Mutating a minibinder against a Burkholderiales periplasmic heavy metal sensor

Target, the periplasmic heavy metal sensor: MQPWLKRTFVGVFGASALLGGVTACSYTQHRHGGWSSAGHEDAVRFKERAVDKVAARLALDAAQKAKLAVLVDRLQEQRLALRGSTDPRTELASLIGDETFDRWHAQDLVNAKLQAVRDKSPQVIAALAEFYDGLKPEQQQKVRDYLQRGRSWHH

Starting binder: DDDDDDDEDDAKFFYKYATNSVGEIKEAAALLALVSSPEEAKELIPVFKLQARIQASIGAFFVRVAKGD

The predicted pose of the binder on its target:
Amino acid sequence: MQPWLKRTFVGVFGASALLGGVTACSYTQHRHGGWSSAGHEDAVRFKERAVDKVAARLALDAAQKAKLAVLVDRLQEQRLALRGSTDPRTELASLIGDETFDRWHAQDLVNAKLQAVRDKSPQVIAALAEFYDGLKPEQQQKVRDYLQRGRSWHH
Amino acid sequence: DDDDDDDEDDAKFFYKYATNSVGEIKEAAALLALVSSPEEAKELIPVFKLQARIQASIGAFFVRVAKGD
């Protein structure tokens, strides 16, 4: 086992347990895993509330607000593409559901994830650029101010 | 004004949404790390870490906007 794989496995496994038990506990206890129909409902609510709140705080006009809505759509599409249609634990179970490890399905899964990143990242970058570049200088300064406050999100 | 209560509710929701999004990316990365070859994993792990950081940064932005500083 490669040292990076062991470290990644332990770190991600521990983080998933923590997120499931601590951070996501208050959230996932009210939601079924967070990805199925509940995840789609949260995505719709998030888009509506986030776009409205930013539009109010930055005084966005209709064109700027529309660009922000596109950015939120691209982020949610990227999230879904990276997560896939089935949660990771169910995907793992499908690979070992028979007497032989399903090497073809495993390779298809890896290739699909790599392709999703390659396909979705340019769209997110373009949408972010369209939104930010369409802002007035004072609106751009507010974005920078919000991003710099609370640097605890920069790890 | 009613907006103050909505602001706090939005901040809580945005925080939960962002942390759930980051958690989902990390769980997907854990699966891929288990099934990928070492060569594939060298390509995958940096990409997933970057995407998790992007989601966290955007989540922080929305949370701060909701709070209104």

All structures and binding outcomes here are computed predictions, not experimental measurements.

Binder mutations E43I, Q51T and A66E: keep or toss? Q51 hydrogen-bonds to target Q78 and S121, A66's backbone bonds to target R57, and E43 has no stable partner.

Prediction: Toss; binding worsens sharply, and the starting design remains the parent. No reliable complex emerges. Threonine may be too short for Q51's bonds, though no mutation is tested alone.

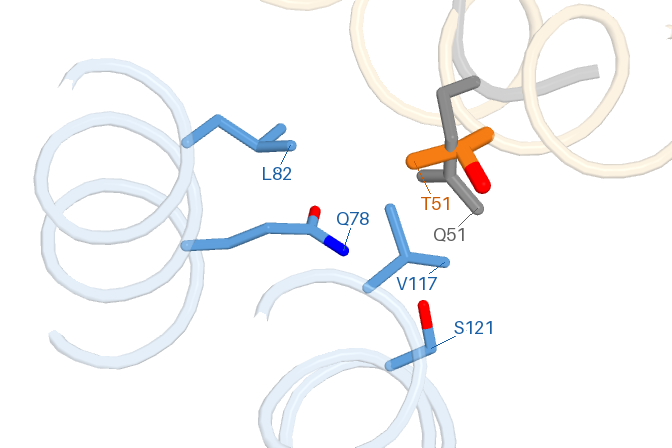
Q51T beside target Q78 and S121, with the old side chain gray, the new orange and target residues blue. The close-ups each come from a single predicted structure, whose polar contacts are dashed; the discussion ignores those that don't recur across predictions.

Do F14D, R53H and D69Q leave affinity intact? F14 rests against target F46, R49 and A50, D69 grazes target Y146 and R149, and R53 lacks a consistent contact.

Prediction: No, affinity drops steeply, with no dependable pose. Replacing a packed ring with a small charged group is the likeliest cause.

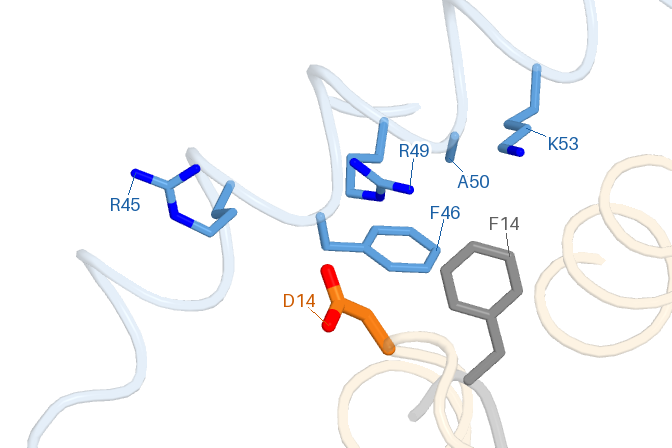
F14D beside target F46, R49 and A50.

Is combining F14L, A28E and L44Q neutral for binding? F14 covers the target's F46 patch, A28 brushes target L82, and L44 meets target L114.

Prediction: No, it's highly detrimental, and placement becomes uncertain. Losing the ring, or putting polar groups against target leucines, could be responsible.

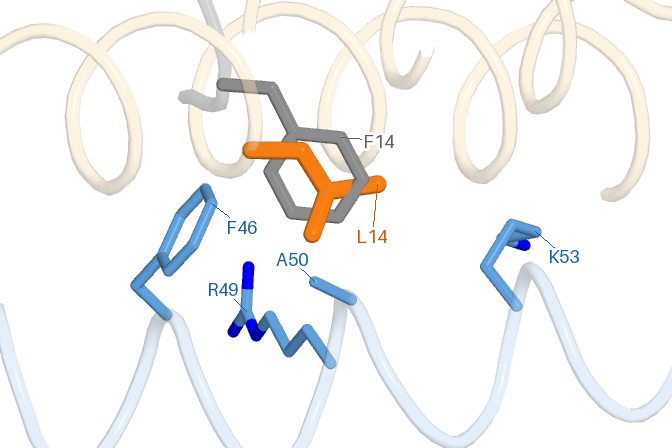
F14L, overlaid on the parent's pose, beside target F46 and R49.

Does binding rise after L32I, E40T and V65F? L32 contacts target V110 and K113, E40 hydrogen-bonds to target Q107, and V65 nestles among target K53, V54, R57 and Y146.

Prediction: No, it falls far. Without a trustworthy pose, the contacts cannot identify the cause.

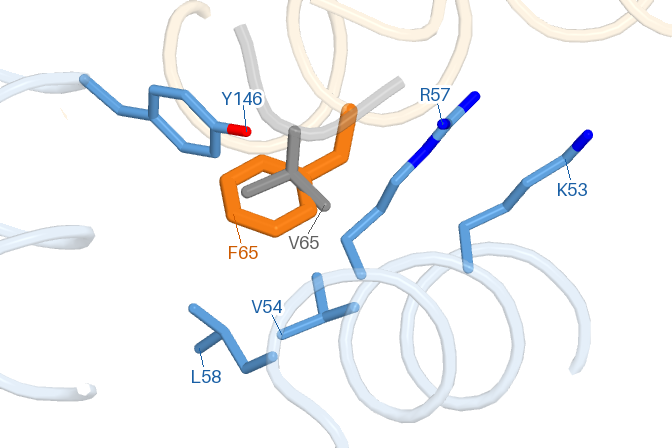
V65F among target K53, V54, R57 and Y146.

Is it true that F14H, T19Q, G23L and A66Q would leave binding unaffected? F14 lies on target F46, A66's backbone bonds to target R57, and T19 and G23 make no lasting contact.

Prediction: No, binding would drop greatly, leaving no well-defined complex. Histidine may be too polar to replace this phenylalanine.

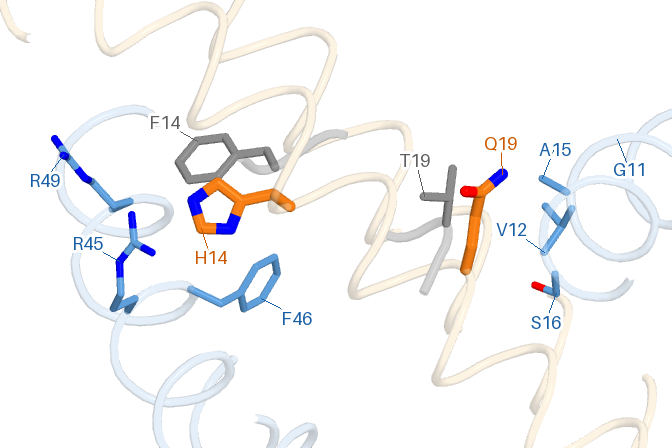
F14H and T19Q with target V12, A15, F46 and R49.

Should Q55Y and D69Q go into affinity maturation? Q55 only skims target L75, Q78 and R79, while D69 skims target Y146 and R149.

Prediction: Yes; they seem to boost binding, and this variant becomes the parent. Y55 hydrogen-bonds to target Q78 and the backbone of L75, while Q69 stays peripheral. Tyrosine's longer reach probably explains the gain.

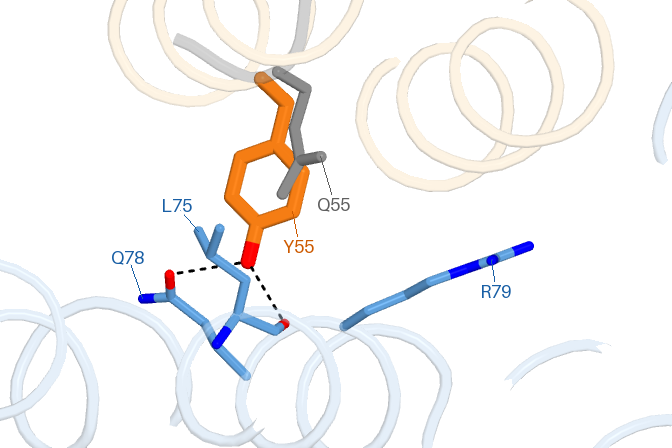
Q55Y beside target L75, Q78 and R79.

E24K, E27F, A29N and F48R: keep or toss? E24 forms salt bridges with target R79 and R83, and F48 leans on target L82, K113 and V117. E27 grazes target P88, and A29 has no regular partner.

Prediction: Toss; binding worsens severely, with no credible pose. The new positive charges plausibly repel the target's arginines and lysine.

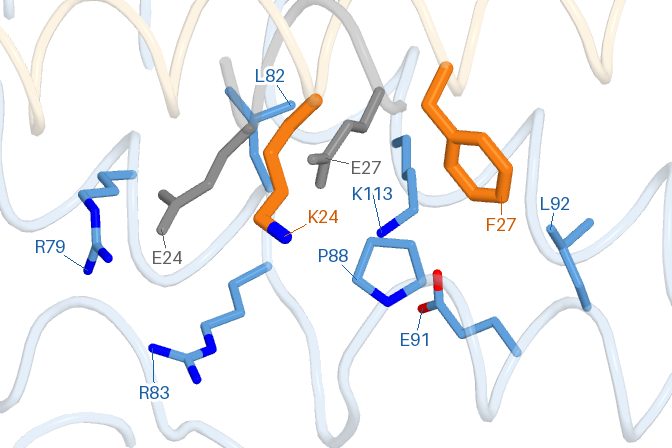
E24K and E27F near target R79, R83 and P88.

Do D6E, E40Q and I58F leave affinity intact? D6 brushes target K53, E40 hydrogen-bonds to target Q107, and I58 sits against target L75.

Prediction: Affinity actually increases, and all three carry forward. E6 remains marginal, Q40 loses the hydrogen bond, and F58 still meets target L75. The larger ring may fill that hydrophobic space better, though the contacts show no clear gain.

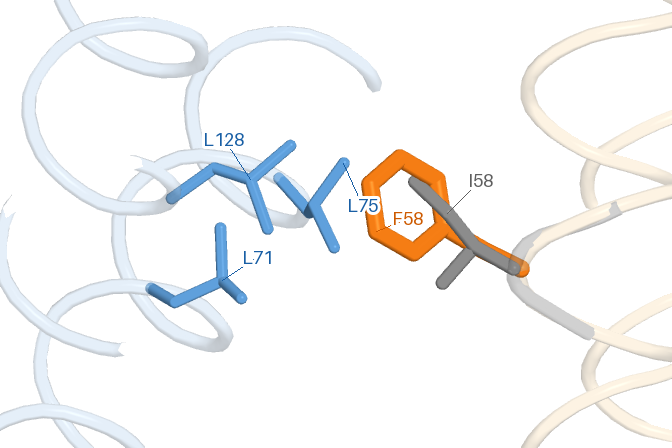
I58F among target L71, L75 and L128.

Is the set D10Y, F14L, Y17W and R53L neutral? D10 pairs with target R49 and K53. F14 and Y17 both contact target F46, and Y17 hydrogen-bonds to target Q76 and R79. R53 has no steady partner.

Prediction: No, it's strongly detrimental, and the binder finds no convincing position. Removing D10's charge and Y17's hydroxyl may compound the loss of F14.

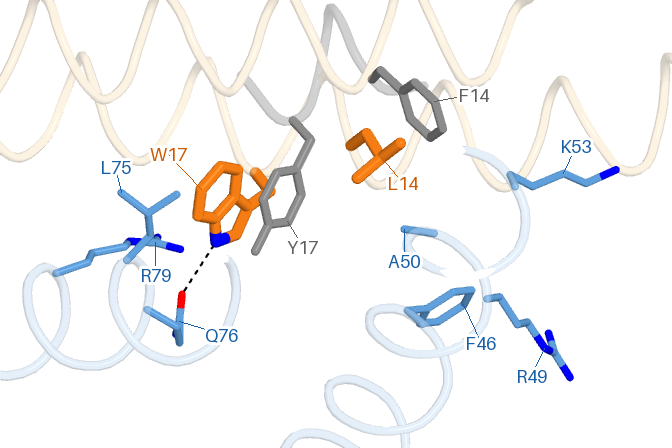
Y17W and F14L near target F46, Q76 and R79.

Does binding rise after R64D and V65Y? R64 bonds to the backbone of target Y146 and R149, but lies near R149's like charge. V65 contacts target K53, V54, R57 and Y146.

Prediction: No, it stays about flat, so the parent stands. D64 forms a salt bridge with target R149, and Y65 rests on target K53 and R57. The pose shifts, breaking binder D7's bridge to target R57, so gains and losses may cancel.

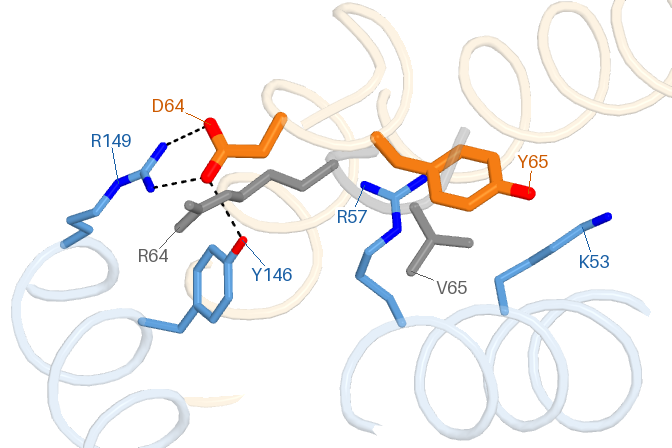
R64D and V65Y near target R57, Y146 and R149, with the parent overlaid on the new pose.

Would F13L, A60K and F61Y leave binding unaffected? F13 touches target R45, F46 and R49, A60 touches target W153, and F61 fits against target V143, Y146 and L147.

Prediction: No, binding would drop sharply. The binder shifts, with L13 losing target F46, K60 losing W153 and Y61 losing V143. Tyrosine's hydroxyl may suit that nonpolar pocket poorly.

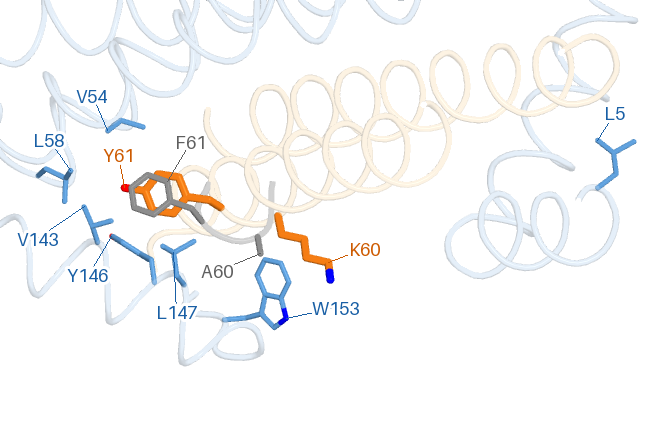
F61Y and A60K near target V143, L147 and W153.

Should S57Q, F61Y and G68V go into affinity maturation? F61 occupies the target's V143 pocket, G68 grazes target R57 and Y146, and S57 makes no stable contact.

Prediction: No; they seem to undermine binding badly. In a shifted pose, Q57 gains a backbone hydrogen bond with target Y146, but Y61 leaves target V143 and L147 to bond with target R57. This adds to suspicion of the hydroxyl.

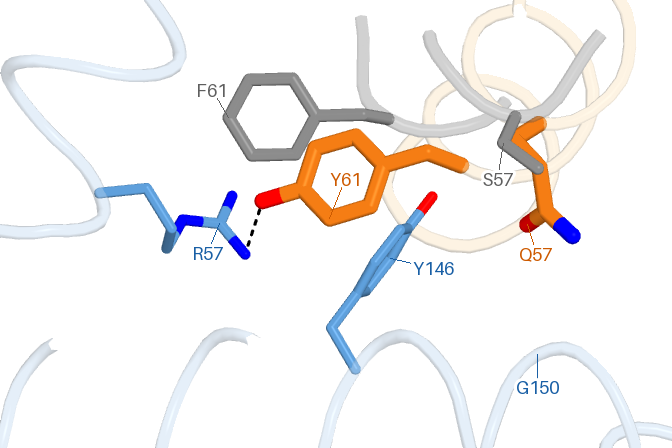
F61Y and S57Q near target R57 and Y146, with the parent overlaid on the new pose.

D10V, F14L, T19N and F62Y: keep or toss? D10 pairs with target R49 and K53, F14 and F62 share target F46 and A50, and T19 lacks a regular contact.

Prediction: Toss; binding worsens greatly, and no reliable pose remains. Lost salt bridges and disturbed aromatic packing could both contribute.

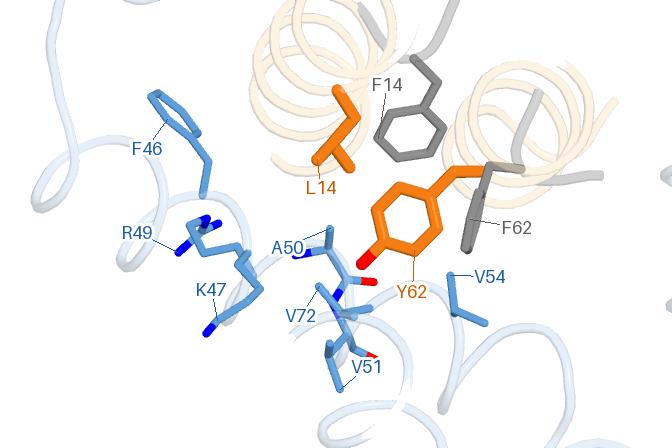
F62Y and F14L around target F46, A50 and V54.

Do S21I, A28I, L31S and L44V leave affinity intact? S21 hydrogen-bonds to target R79, L31 contacts target L92 and L109, L44 meets target L114, and A28 has no steady partner.

Prediction: Affinity actually increases, giving a new parent. I28 reaches target L82 and K113, while I21 and V44 retain packing on target R79 and L114, respectively. S31 makes only slight contact. The added hydrophobic bulk probably outweighs the lost hydrogen bond and leucine packing.

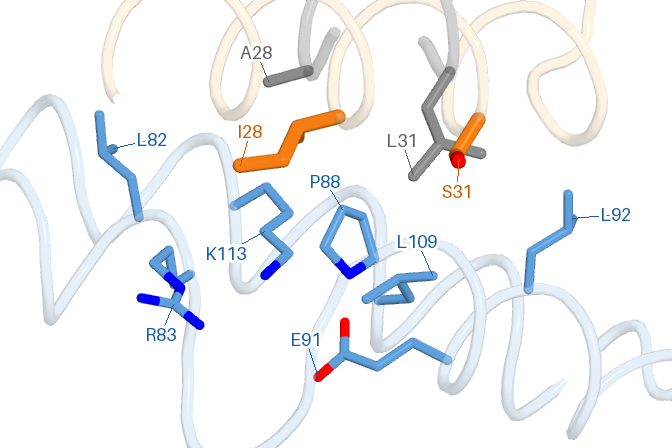
L31S and A28I near target L82, L92 and K113.

Is pairing F13L with E43L neutral? F13 lies against target R45, F46 and R49, while E43 brushes target L114 and R118.

Prediction: Yes, roughly neutral, and the parent stays. L13 keeps target R45 and R49 but loses F46, and L43 has no stable contact. This suggests F13L was not the main problem when combined with A60K and F61Y.

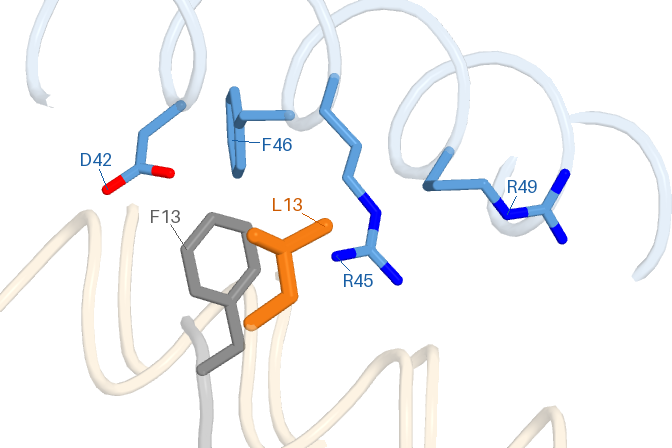
F13L beside target R45, F46 and R49.

Does binding rise after I45R, F48M and I54L? F48 contacts target L82, K113 and V117, while I45 and I54 lack consistent partners.

Prediction: No, it stays about level, and the parent is retained. The pose shifts, M48 keeps only target L82, and R45 remains unengaged. New packing of L54 on target L75 may compensate.

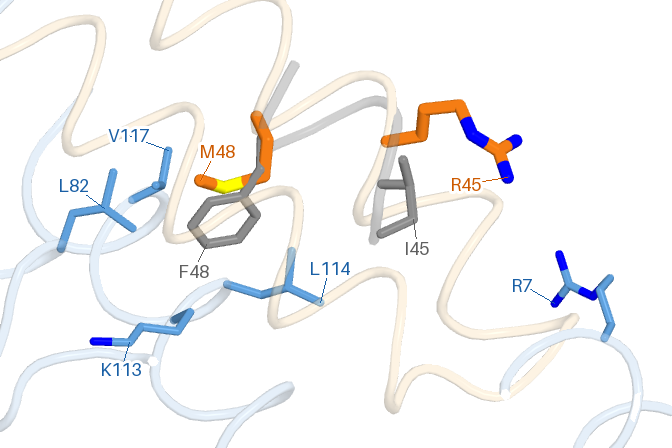
F48M and I45R near target L82, K113 and V117.

The best design carries D6E, S21I, A28I, L31S, E40Q, L44V, Q55Y, I58F and D69Q, and is predicted to bind far better than the start.

Final binder: DDDDDEDEDDAKFFYKYATNIVGEIKEIAASLALVSSPEQAKEVIPVFKLQARIYASFGAFFVRVAKGQ

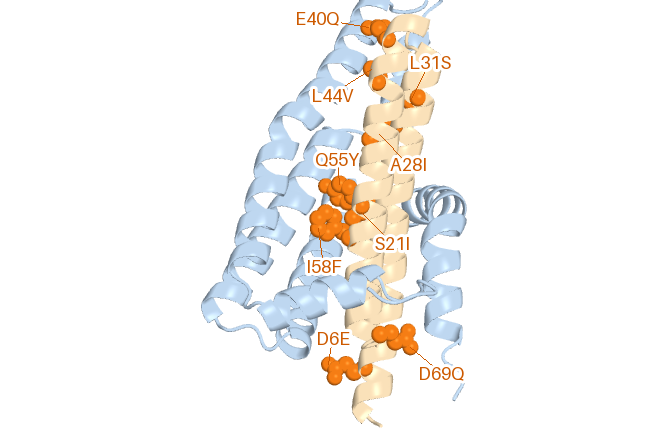
The final complex, with the target pale blue, the binder pale orange and changed side chains as orange spheres.

The predictions favor hydrophobic packing along the target's helices, supported by acidic side chains facing its positive charges. Because mutations come in groups, individual preferences are inferences.

On the binder's first helix, they favor acids at D7, D10 and E24, facing target R49, K53, R57 and R79. F14 and Y17 supply rings around target F46, and I21 and I28 add bulk against target R79, L82 and K113. On the second, they favor a hydrogen-bonding tyrosine at 55, phenylalanines at 58, 61 and 62, and nonpolar side chains at 44 and 48. Binder positions 13, 31, 64 and 65 appear more adaptable.

The predictions disfavor replacing F14 or adding a hydroxyl to F61, since every such variant fares much worse. More tentatively, they argue against removing D10's charge or placing positive charges at binder positions 24 and 48.